# Swapping side chains on a minibinder for gibberellin regulated protein

The target is gibberellin regulated protein from Mesangiospermae.

Target sequence: MTYIYFLVSCKYRCSDTQYRNACLEFCNLCCKKCLCVPSGTYGHKEECPCYNNWKTKEGGPKCP

Starting binder sequence: NSVEEKAKKARKIIRKINGIPKKIDNAESADDLKAVIKDIAGLMKELRKLMEEVPDDLKKELESLGINLDRAFLDLEVLLMLAESKLDKMQ

Structure prediction before any mutation:
Amino acid sequence: MTYIYFLVSCKYRCSDTQYRNACLEFCNLCCKKCLCVPSGTYGHKEECPCYNNWKTKEGGPKCP
Amino acid sequence: NSVEEKAKKARKIIRKINGIPKKIDNAESADDLKAVIKDIAGLMKELRKLMEEVPDDLKKELESLGINLDRAFLDLEVLLMLAESKLDKMQ
Repeated sequence: MTYIYFLVSCKYRCSDTQYRNACLEFCNLCCKKCLCVPSGTYGHKEECPCYNNWKTKEGGPKCP
Repeated sequence: NSVEEKAKKARKIIRKINGIPKKIDNAESADDLKAVIKDIAGLMKELRKLMEEVPDDLKKELESLGINLDRAFLDLEVLLMLAESKLDKMQ
């Protein structure tokens, strides 16, 4: 049940970008590990420390 | 005047953002993608600075002109993730 809740949350999270399919792939990857999706369509990543702190090797964000 | 100044800055940044997909698609080497990633990082820095200069009231005015700063930043984050995914496949 929690996993499905986060899939729905990613659909909303990614609803405002023109790159929706890619956003969904990365959001789903991140929420699967972190069990958290920040509120809204942008920002609020401090609500989800795991999601917020996941960085690429280049230092950029892994999670939308 | 302040709205117009911020709108000009935003449109310039957004035009550069909208050019990134082609750069990712045309990249043929890891070095090409590293350059694209550096470009994206620079644009994120520029956009973040602009967003700090735009209080919520002005942000709503920009949205009425068709400029959504939050959407632009999310677009950049997704483009960064795409460029980095392509880079990983080359290495």

All structures here, and all gains, losses and ties in binding, are computed rather than measured.

## Round 1: R71Y and L82D

Together, R71Y and L82D are predicted to be highly unfavorable for binding. In the starting binder's helix 4, Arg71 hydrogen-bonds to the backbone of target Asp16, while Leu82 rests against target Ala22 and Phe26.

The variant cannot be placed reliably on the target. A charge beside that nonpolar patch could be costly, but either swap may be responsible. The starting design remains the current lead.

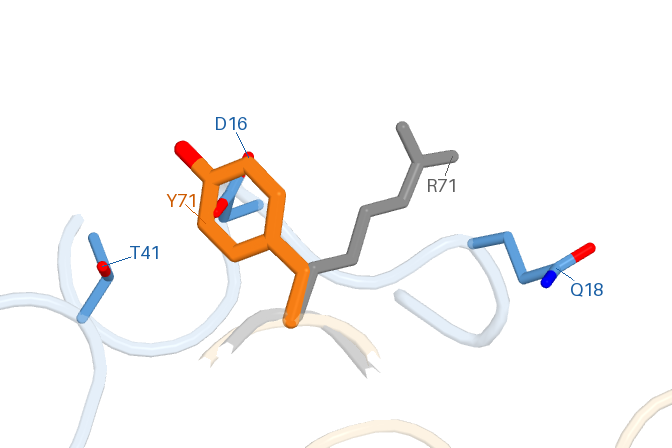
R71Y overlaid on the earlier design's pose near target Asp16, Gln18 and Thr41, with the old side chain gray, the new one orange and target residues blue. Throughout, dashed lines are the polar contacts of just the one model drawn; the text goes by what most predictions agree on, which may be fewer bonds.

## Round 2: I37F and D70N

With I37F and D70N, predicted affinity stays about level with the current lead. Binder position 37, in helix 2, touches target Glu58 as either isoleucine or phenylalanine, and position 70 meets target Tyr42 with or without its charge. Both sites seem to tolerate these changes, and neither swap is kept.

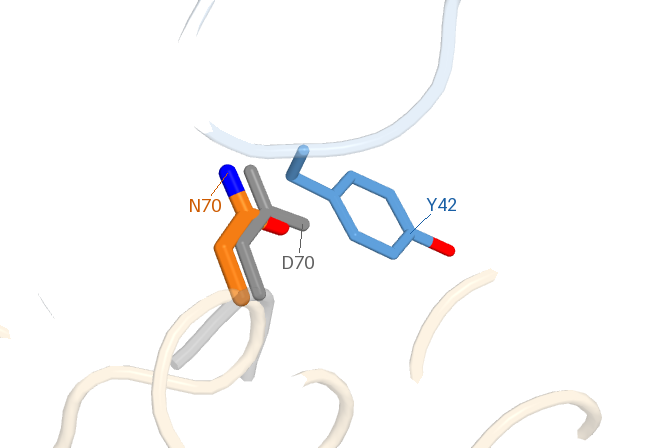
D70N beside target Tyr42.

## Round 3: E77G, L79S and L80G

The E77G, L79S and L80G variant is expected to engage the target less strongly than the current lead. The binder's Glu77 forms a salt bridge with target Lys45, and its Leu80 covers target Gly60 and Pro61. Neither glycine holds a steady contact, although Ser79 still reaches target Tyr19.

Contacts elsewhere with target Tyr42 and Phe26 also disappear. Glycine offers no side chain and tends to loosen helices, which may explain the wider loss. The swaps are dropped.

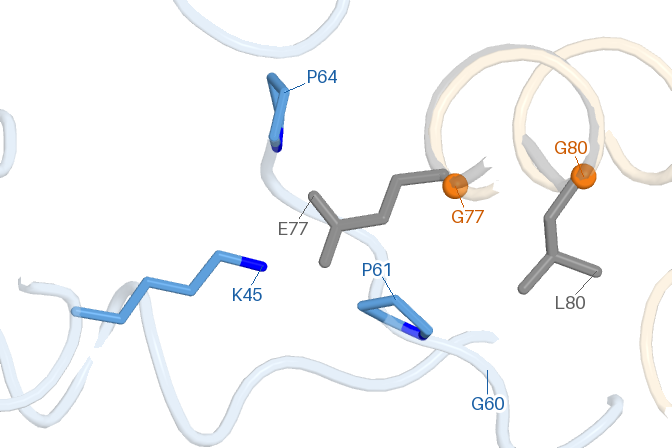
E77G and L80G with target Lys45, Gly60, Pro61 and Pro64.

## Round 4: L74T

Against the target, the L74T form is predicted to perform better than the current lead. Binder Leu74, in helix 4, lies against target Thr17 and Pro64. Threonine keeps only the Thr17 contact, while binder Asn68 gains a hydrogen bond to target Asp16.

A smaller, polar side chain may suit the polar target loop here, even at the cost of some packing. L74T is carried forward.

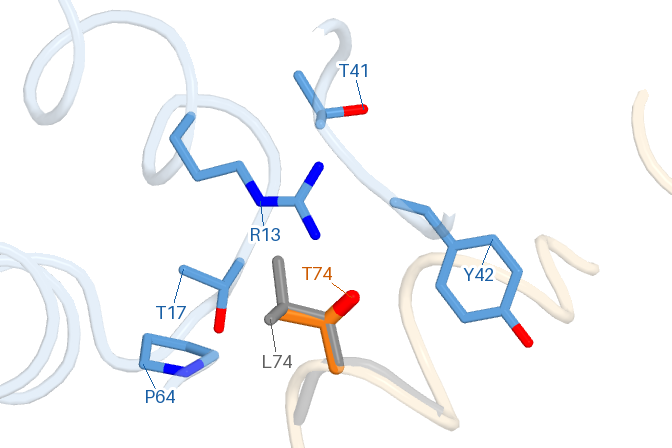
L74T among target Arg13, Thr17, Thr41, Tyr42 and Pro64.

## Round 5: V78Y and M81N

Following V78Y and M81N, modelled binding is sharply reduced. In the current lead, Val78 nestles among target Tyr19, Ala22 and Cys23, and Met81 spans target Phe26 and the stretch from Pro61 to Pro64.

No dependable bound structure emerges for the variant. Tyrosine may be too bulky for the first site and asparagine too polar for the second, though their effects cannot be separated. Both are discarded.

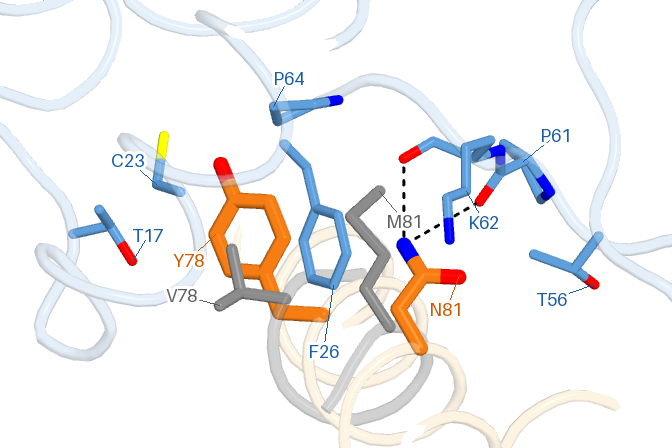
V78Y and M81N with target residues including Cys23, Phe26, Pro61 and Pro64.

## Round 6: D75L, E77R and V78N

In the D75L, E77R and V78N variant, predicted recognition of the target is far poorer than in the current lead. Binder Asp75 hydrogen-bonds to target Thr17 and Gln18, which a leucine side chain cannot do. The other swaps reverse the charge facing target Lys45 and make the binder's nonpolar position 78 polar.

Any of these could hurt, and the variant's placement is too uncertain to show new contacts. None is kept.

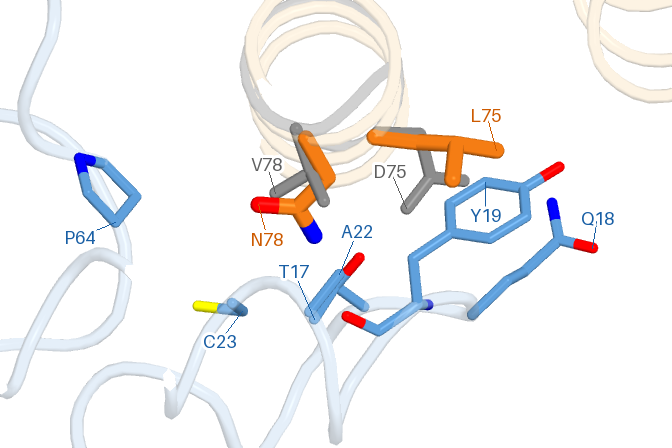
D75L and V78N overlaid on the earlier design's pose, near target Thr17, Gln18, Tyr19, Ala22 and Cys23.

## Round 7: M51D and M81I

The pairing of M51D and M81I is computed to be favorable for binding. In binder helix 2, Asp51 gives up methionine's contact with target Tyr42. In helix 4, Ile81 retains all of Met81's target partners, including Phe26 and Pro61.

Nearby, binder Thr74 gains a hydrogen bond to the backbone of target Thr41, while binder Glu84 leaves target Thr56 and picks up Gly60. The helix may be settling differently, but neither swap can take the credit alone. Both join the current lead.

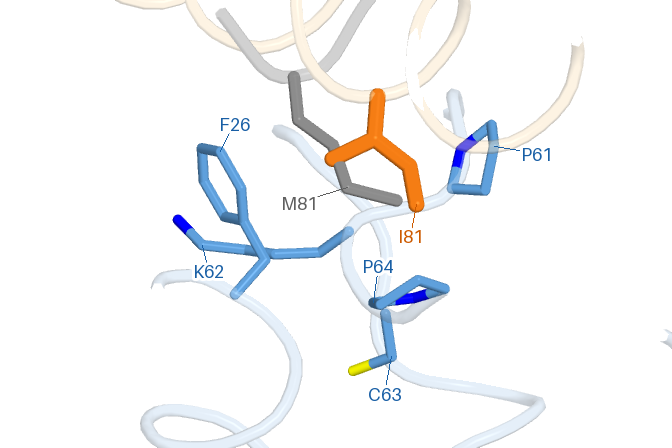
M81I against target Phe26 and Pro61 through Pro64.

## Round 8: E77D and Q91Y

The E77D and Q91Y variant's computed affinity remains roughly level with the current lead. The binder's shorter Asp77 loses the salt bridge to target Lys45 and only grazes target Tyr42 and Gly43. At the binder's end, Tyr91 still touches target Glu58 but lacks Gln91's backbone hydrogen bond to target Lys57.

New contacts from binder Thr74 to target Asp16 and Thr41 may compensate, or the lost bonds may matter little. Neither swap is adopted.

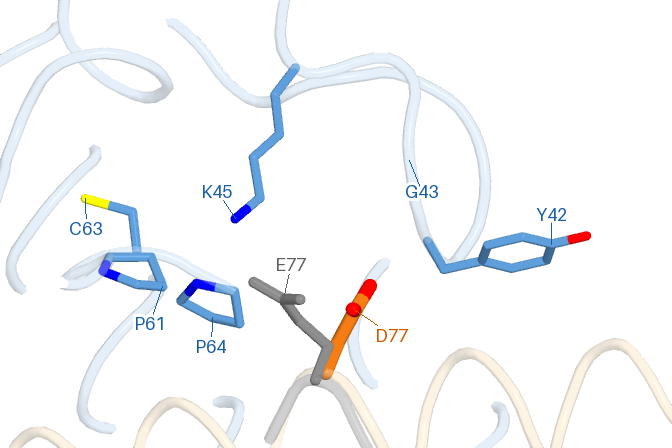
E77D near target Tyr42, Gly43 and Lys45.

## Round 9: D70P, D75G and E77L

With D70P, D75G and E77L, the binder is predicted to engage the target much less strongly than the current lead does. Its Gly75 loses aspartate's hydrogen bonds to target Thr17 and Gln18. Its Leu77 touches target Pro61 and Pro64 but cannot pair with Lys45.

Binder Pro70 meets target Tyr42 more fully than Asp70 does, yet proline and glycine can both destabilize a helix. Lost polar bonds and a weakened helix 4 are plausible causes. The current lead stands.

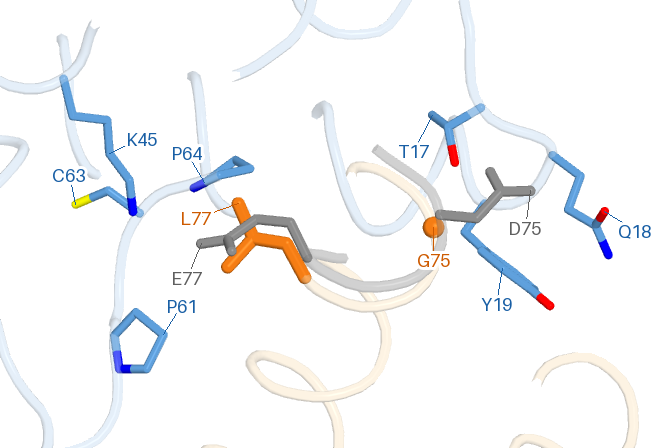
D75G and E77L with target residues including Thr17, Gln18, Lys45 and Pro64.

## Round 10: E77R

The E77R form performs worse than the current lead in the predictions. Binder Arg77 reaches target Tyr42, Pro61 and Pro64 and hydrogen-bonds to the backbone of Cys63, but it puts a positive charge beside target Lys45, glutamate's former partner. Repulsion probably outweighs the added contacts, so touching more of the target need not help. Glu77 stays.

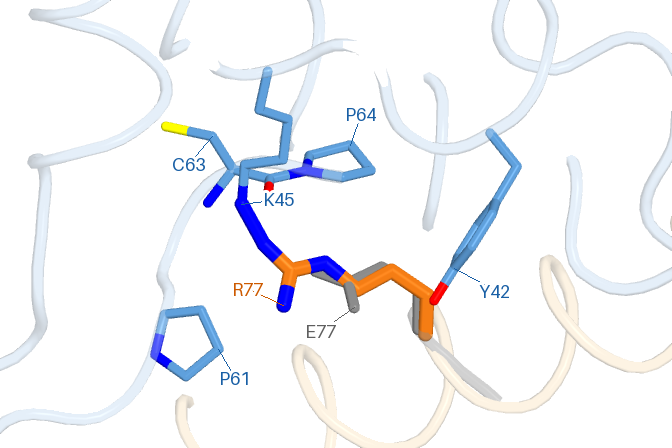
E77R among target Tyr42, Lys45, Pro61, Cys63 and Pro64.

## Round 11: D75Q

After D75Q, predicted binding falls steeply. Binder Asp75 hydrogen-bonds to target Thr17 and to both the side chain and backbone of Gln18, whereas the glutamine variant finds no convincing bound position.

Glutamine is polar too, but longer and uncharged. This lone swap suggests that the target loop needs aspartate's short reach, its charge, or both. It is not kept.

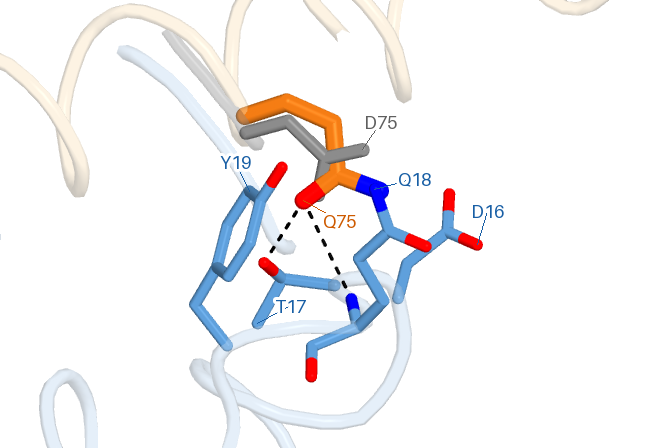
D75Q beside target Asp16, Thr17, Gln18 and Tyr19.

## Round 12: N18E, F73E and E84D

With N18E, F73E and E84D, modelled recognition is poorer than in the current lead. In binder helix 1, Glu18 loses asparagine's hydrogen bond to target Gln18. Binder Glu73 still meets target Tyr42, though without an aromatic ring, and binder position 84 shifts from target Gly60 and Pro61 to Thr56.

Binder Asp88 also loses contact with target Thr56 and Lys57. The cost may be spread over several sites, and all three swaps are dropped.

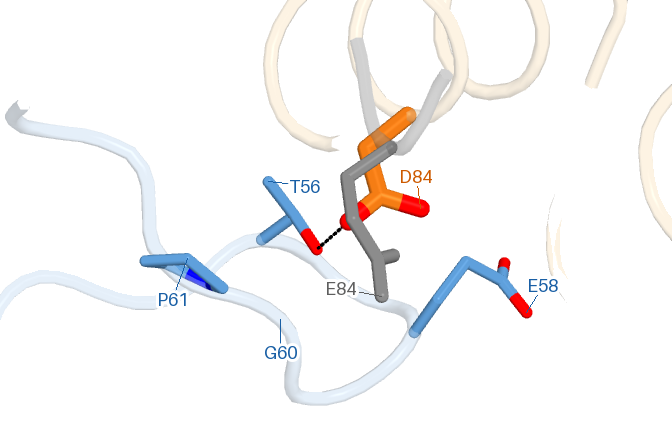
E84D near target Thr56, Glu58, Gly60 and Pro61.

## Round 13: N68D, E84F and D88T

Combined, N68D, E84F and D88T are predicted to favor binding. Binder Phe84 keeps glutamate's contacts with target Gly60 and Pro61 and adds Glu58. Binder Thr88 gives up contacts with target Thr56 and Lys57, but hydrogen-bonds to Glu58, where Asp88 presented a like charge.

Removing two acids near a target glutamate plausibly helps, apparently enough to cover any cost of placing binder Asp68 near target Asp16. All three swaps enter the current lead.

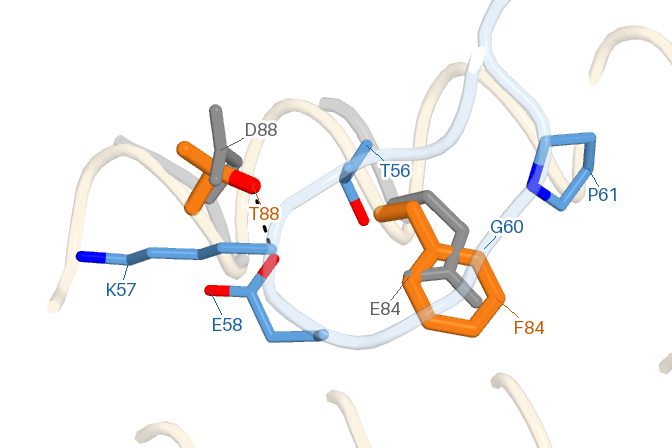
E84F and D88T with target Thr56, Lys57, Glu58, Gly60 and Pro61.

## Round 14: R71N, T74N and E77G

The R71N, T74N and E77G variant's expected affinity sinks below that of the current lead. Salt bridges vanish between binder Arg71 and target Asp16, and between binder Glu77 and target Lys45. Thr74's hydrogen bond to target Thr41 goes too.

Both new asparagines bond to the backbone of target Asp16, while Gly77 makes no lasting contact. The new bonds seem insufficient to offset the losses or a more flexible helix, and the swaps are set aside.

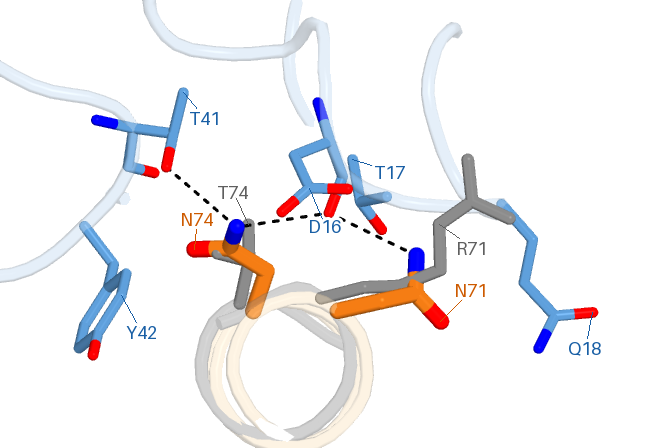
R71N and T74N near target Asp16, Thr17, Gln18, Thr41 and Tyr42.

## Round 15: F84E

The F84E variant is modelled as engaging the target far less strongly than the current lead. Binder Phe84 lies across target Glu58, Gly60 and Pro61, whereas the restored glutamate merely brushes that loop.

This reversal isolates one swap from round 13 and shows that phenylalanine matters in this design, probably because it offers a broad surface without repelling target Glu58. Phe84 is retained.

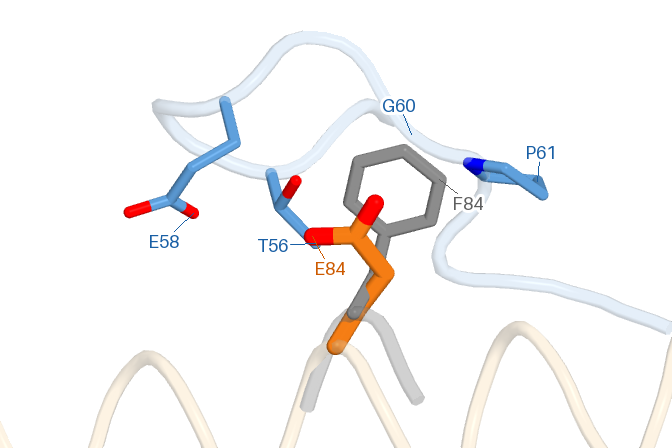
F84E beside target Thr56, Glu58, Gly60 and Pro61.

## Round 16: D75Q

On the updated binder, the D75Q form is predicted to perform far worse than the current lead. This time its contacts are visible: binder Gln75 bonds to target Thr17 and the backbone of Gln18, but misses the Gln18 side chain.

The binder's Asn18, Asp70 and Val78 also lose interactions with target Gln18, Tyr42 and Ala22, respectively. The longer side chain may nudge the interface out of alignment. Asp75 stays.

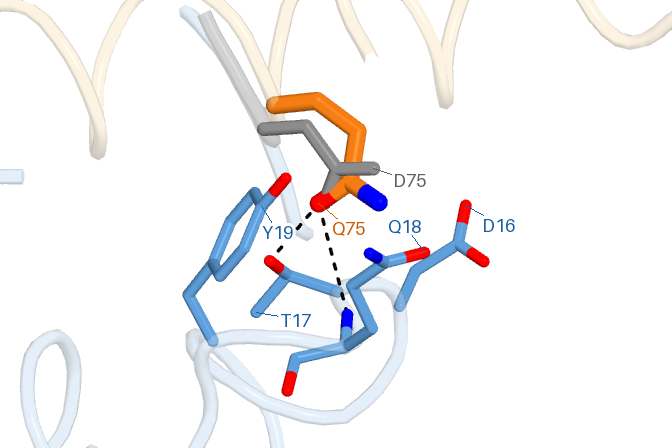
D75Q with target Asp16 through Tyr19.

## Round 17: D68G and F73W

Following D68G and F73W, computed binding is essentially unaltered. Gly68, in a binder loop, removes the like charge near target Asp16, and Trp73 leans on target Tyr42 as phenylalanine does. That tyrosine gains contact with binder Glu77 but loses it with Asp70. These changes may be minor or may cancel, and neither swap is taken up.

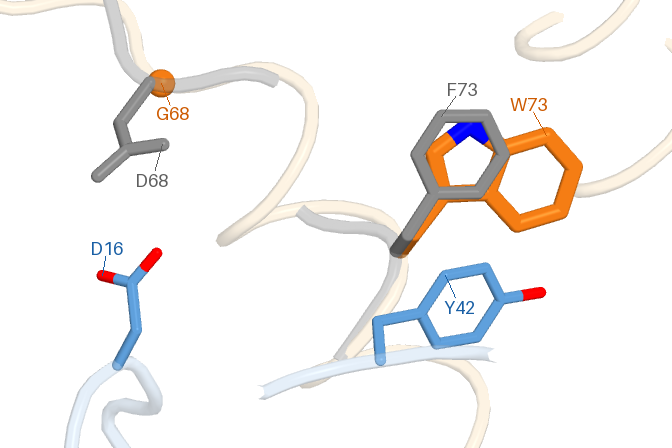
D68G and F73W with target Asp16 and Tyr42.

## Round 18: E77D

In the E77D variant, predicted recognition is about equal to that of the current lead. Binder Asp77 again gives up the salt bridge to target Lys45 and only skims Tyr42 and Gly43.

With no accompanying swap, the result suggests that the bridge is dispensable, at least while this position stays acidic. The current lead keeps Glu77.

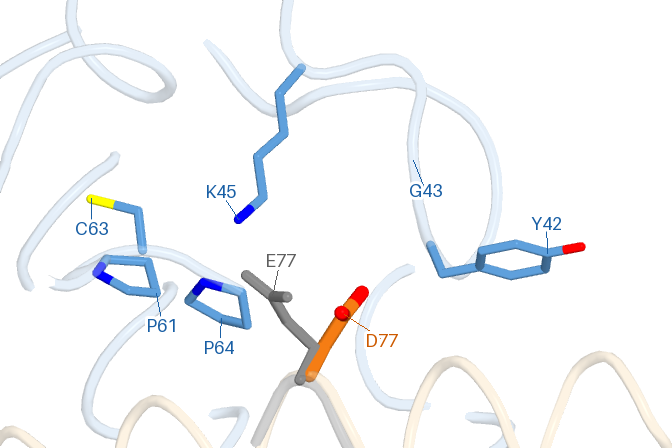
E77D with target residues including Tyr42, Gly43, Lys45 and Pro64.

## What this target wants from a binder

The best design comes from round 13 and carries M51D, N68D, L74T, M81I, E84F and D88T. It is predicted to bind far better than the starting design, with a confidently modelled interface.

Final binder sequence: NSVEEKAKKARKIIRKINGIPKKIDNAESADDLKAVIKDIAGLMKELRKLDEEVPDDLKKELESLGIDLDRAFTDLEVLLILAFSKLTKMQ

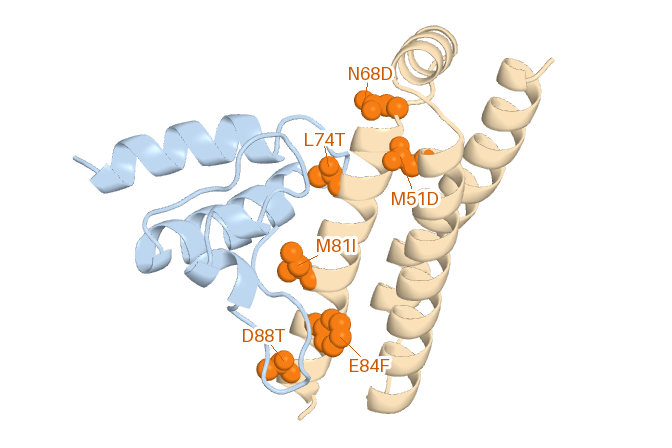
The whole final complex, with the target pale blue, the binder pale orange and side chains that differ from the start as orange spheres.

The predictions favor an interface carried by binder helix 4. Single swaps give the clearest support to Asp75 for hydrogen bonding with target Thr17 and Gln18, aromatic Phe84 against target Glu58, Gly60 and Pro61, and small, polar Thr74 beside target Thr17 and Thr41. Either acid serves at binder position 77.

Combined swaps suggest, less firmly, keeping nonpolar Val78 against target Tyr19, Ala22 and Cys23, nonpolar Ile81 against target Phe26 and Pro61 through Pro64, and neutral Thr88 as a partner for target Glu58. Binder positions 37, 68 and 91 appear more forgiving.

The predictions argue against glutamine at binder position 75, a positive charge facing target Lys45, and a return to glutamate at binder position 84. More tentatively, they disfavor glycine or proline within helix 4, and polar or oversized replacements for its nonpolar contacts.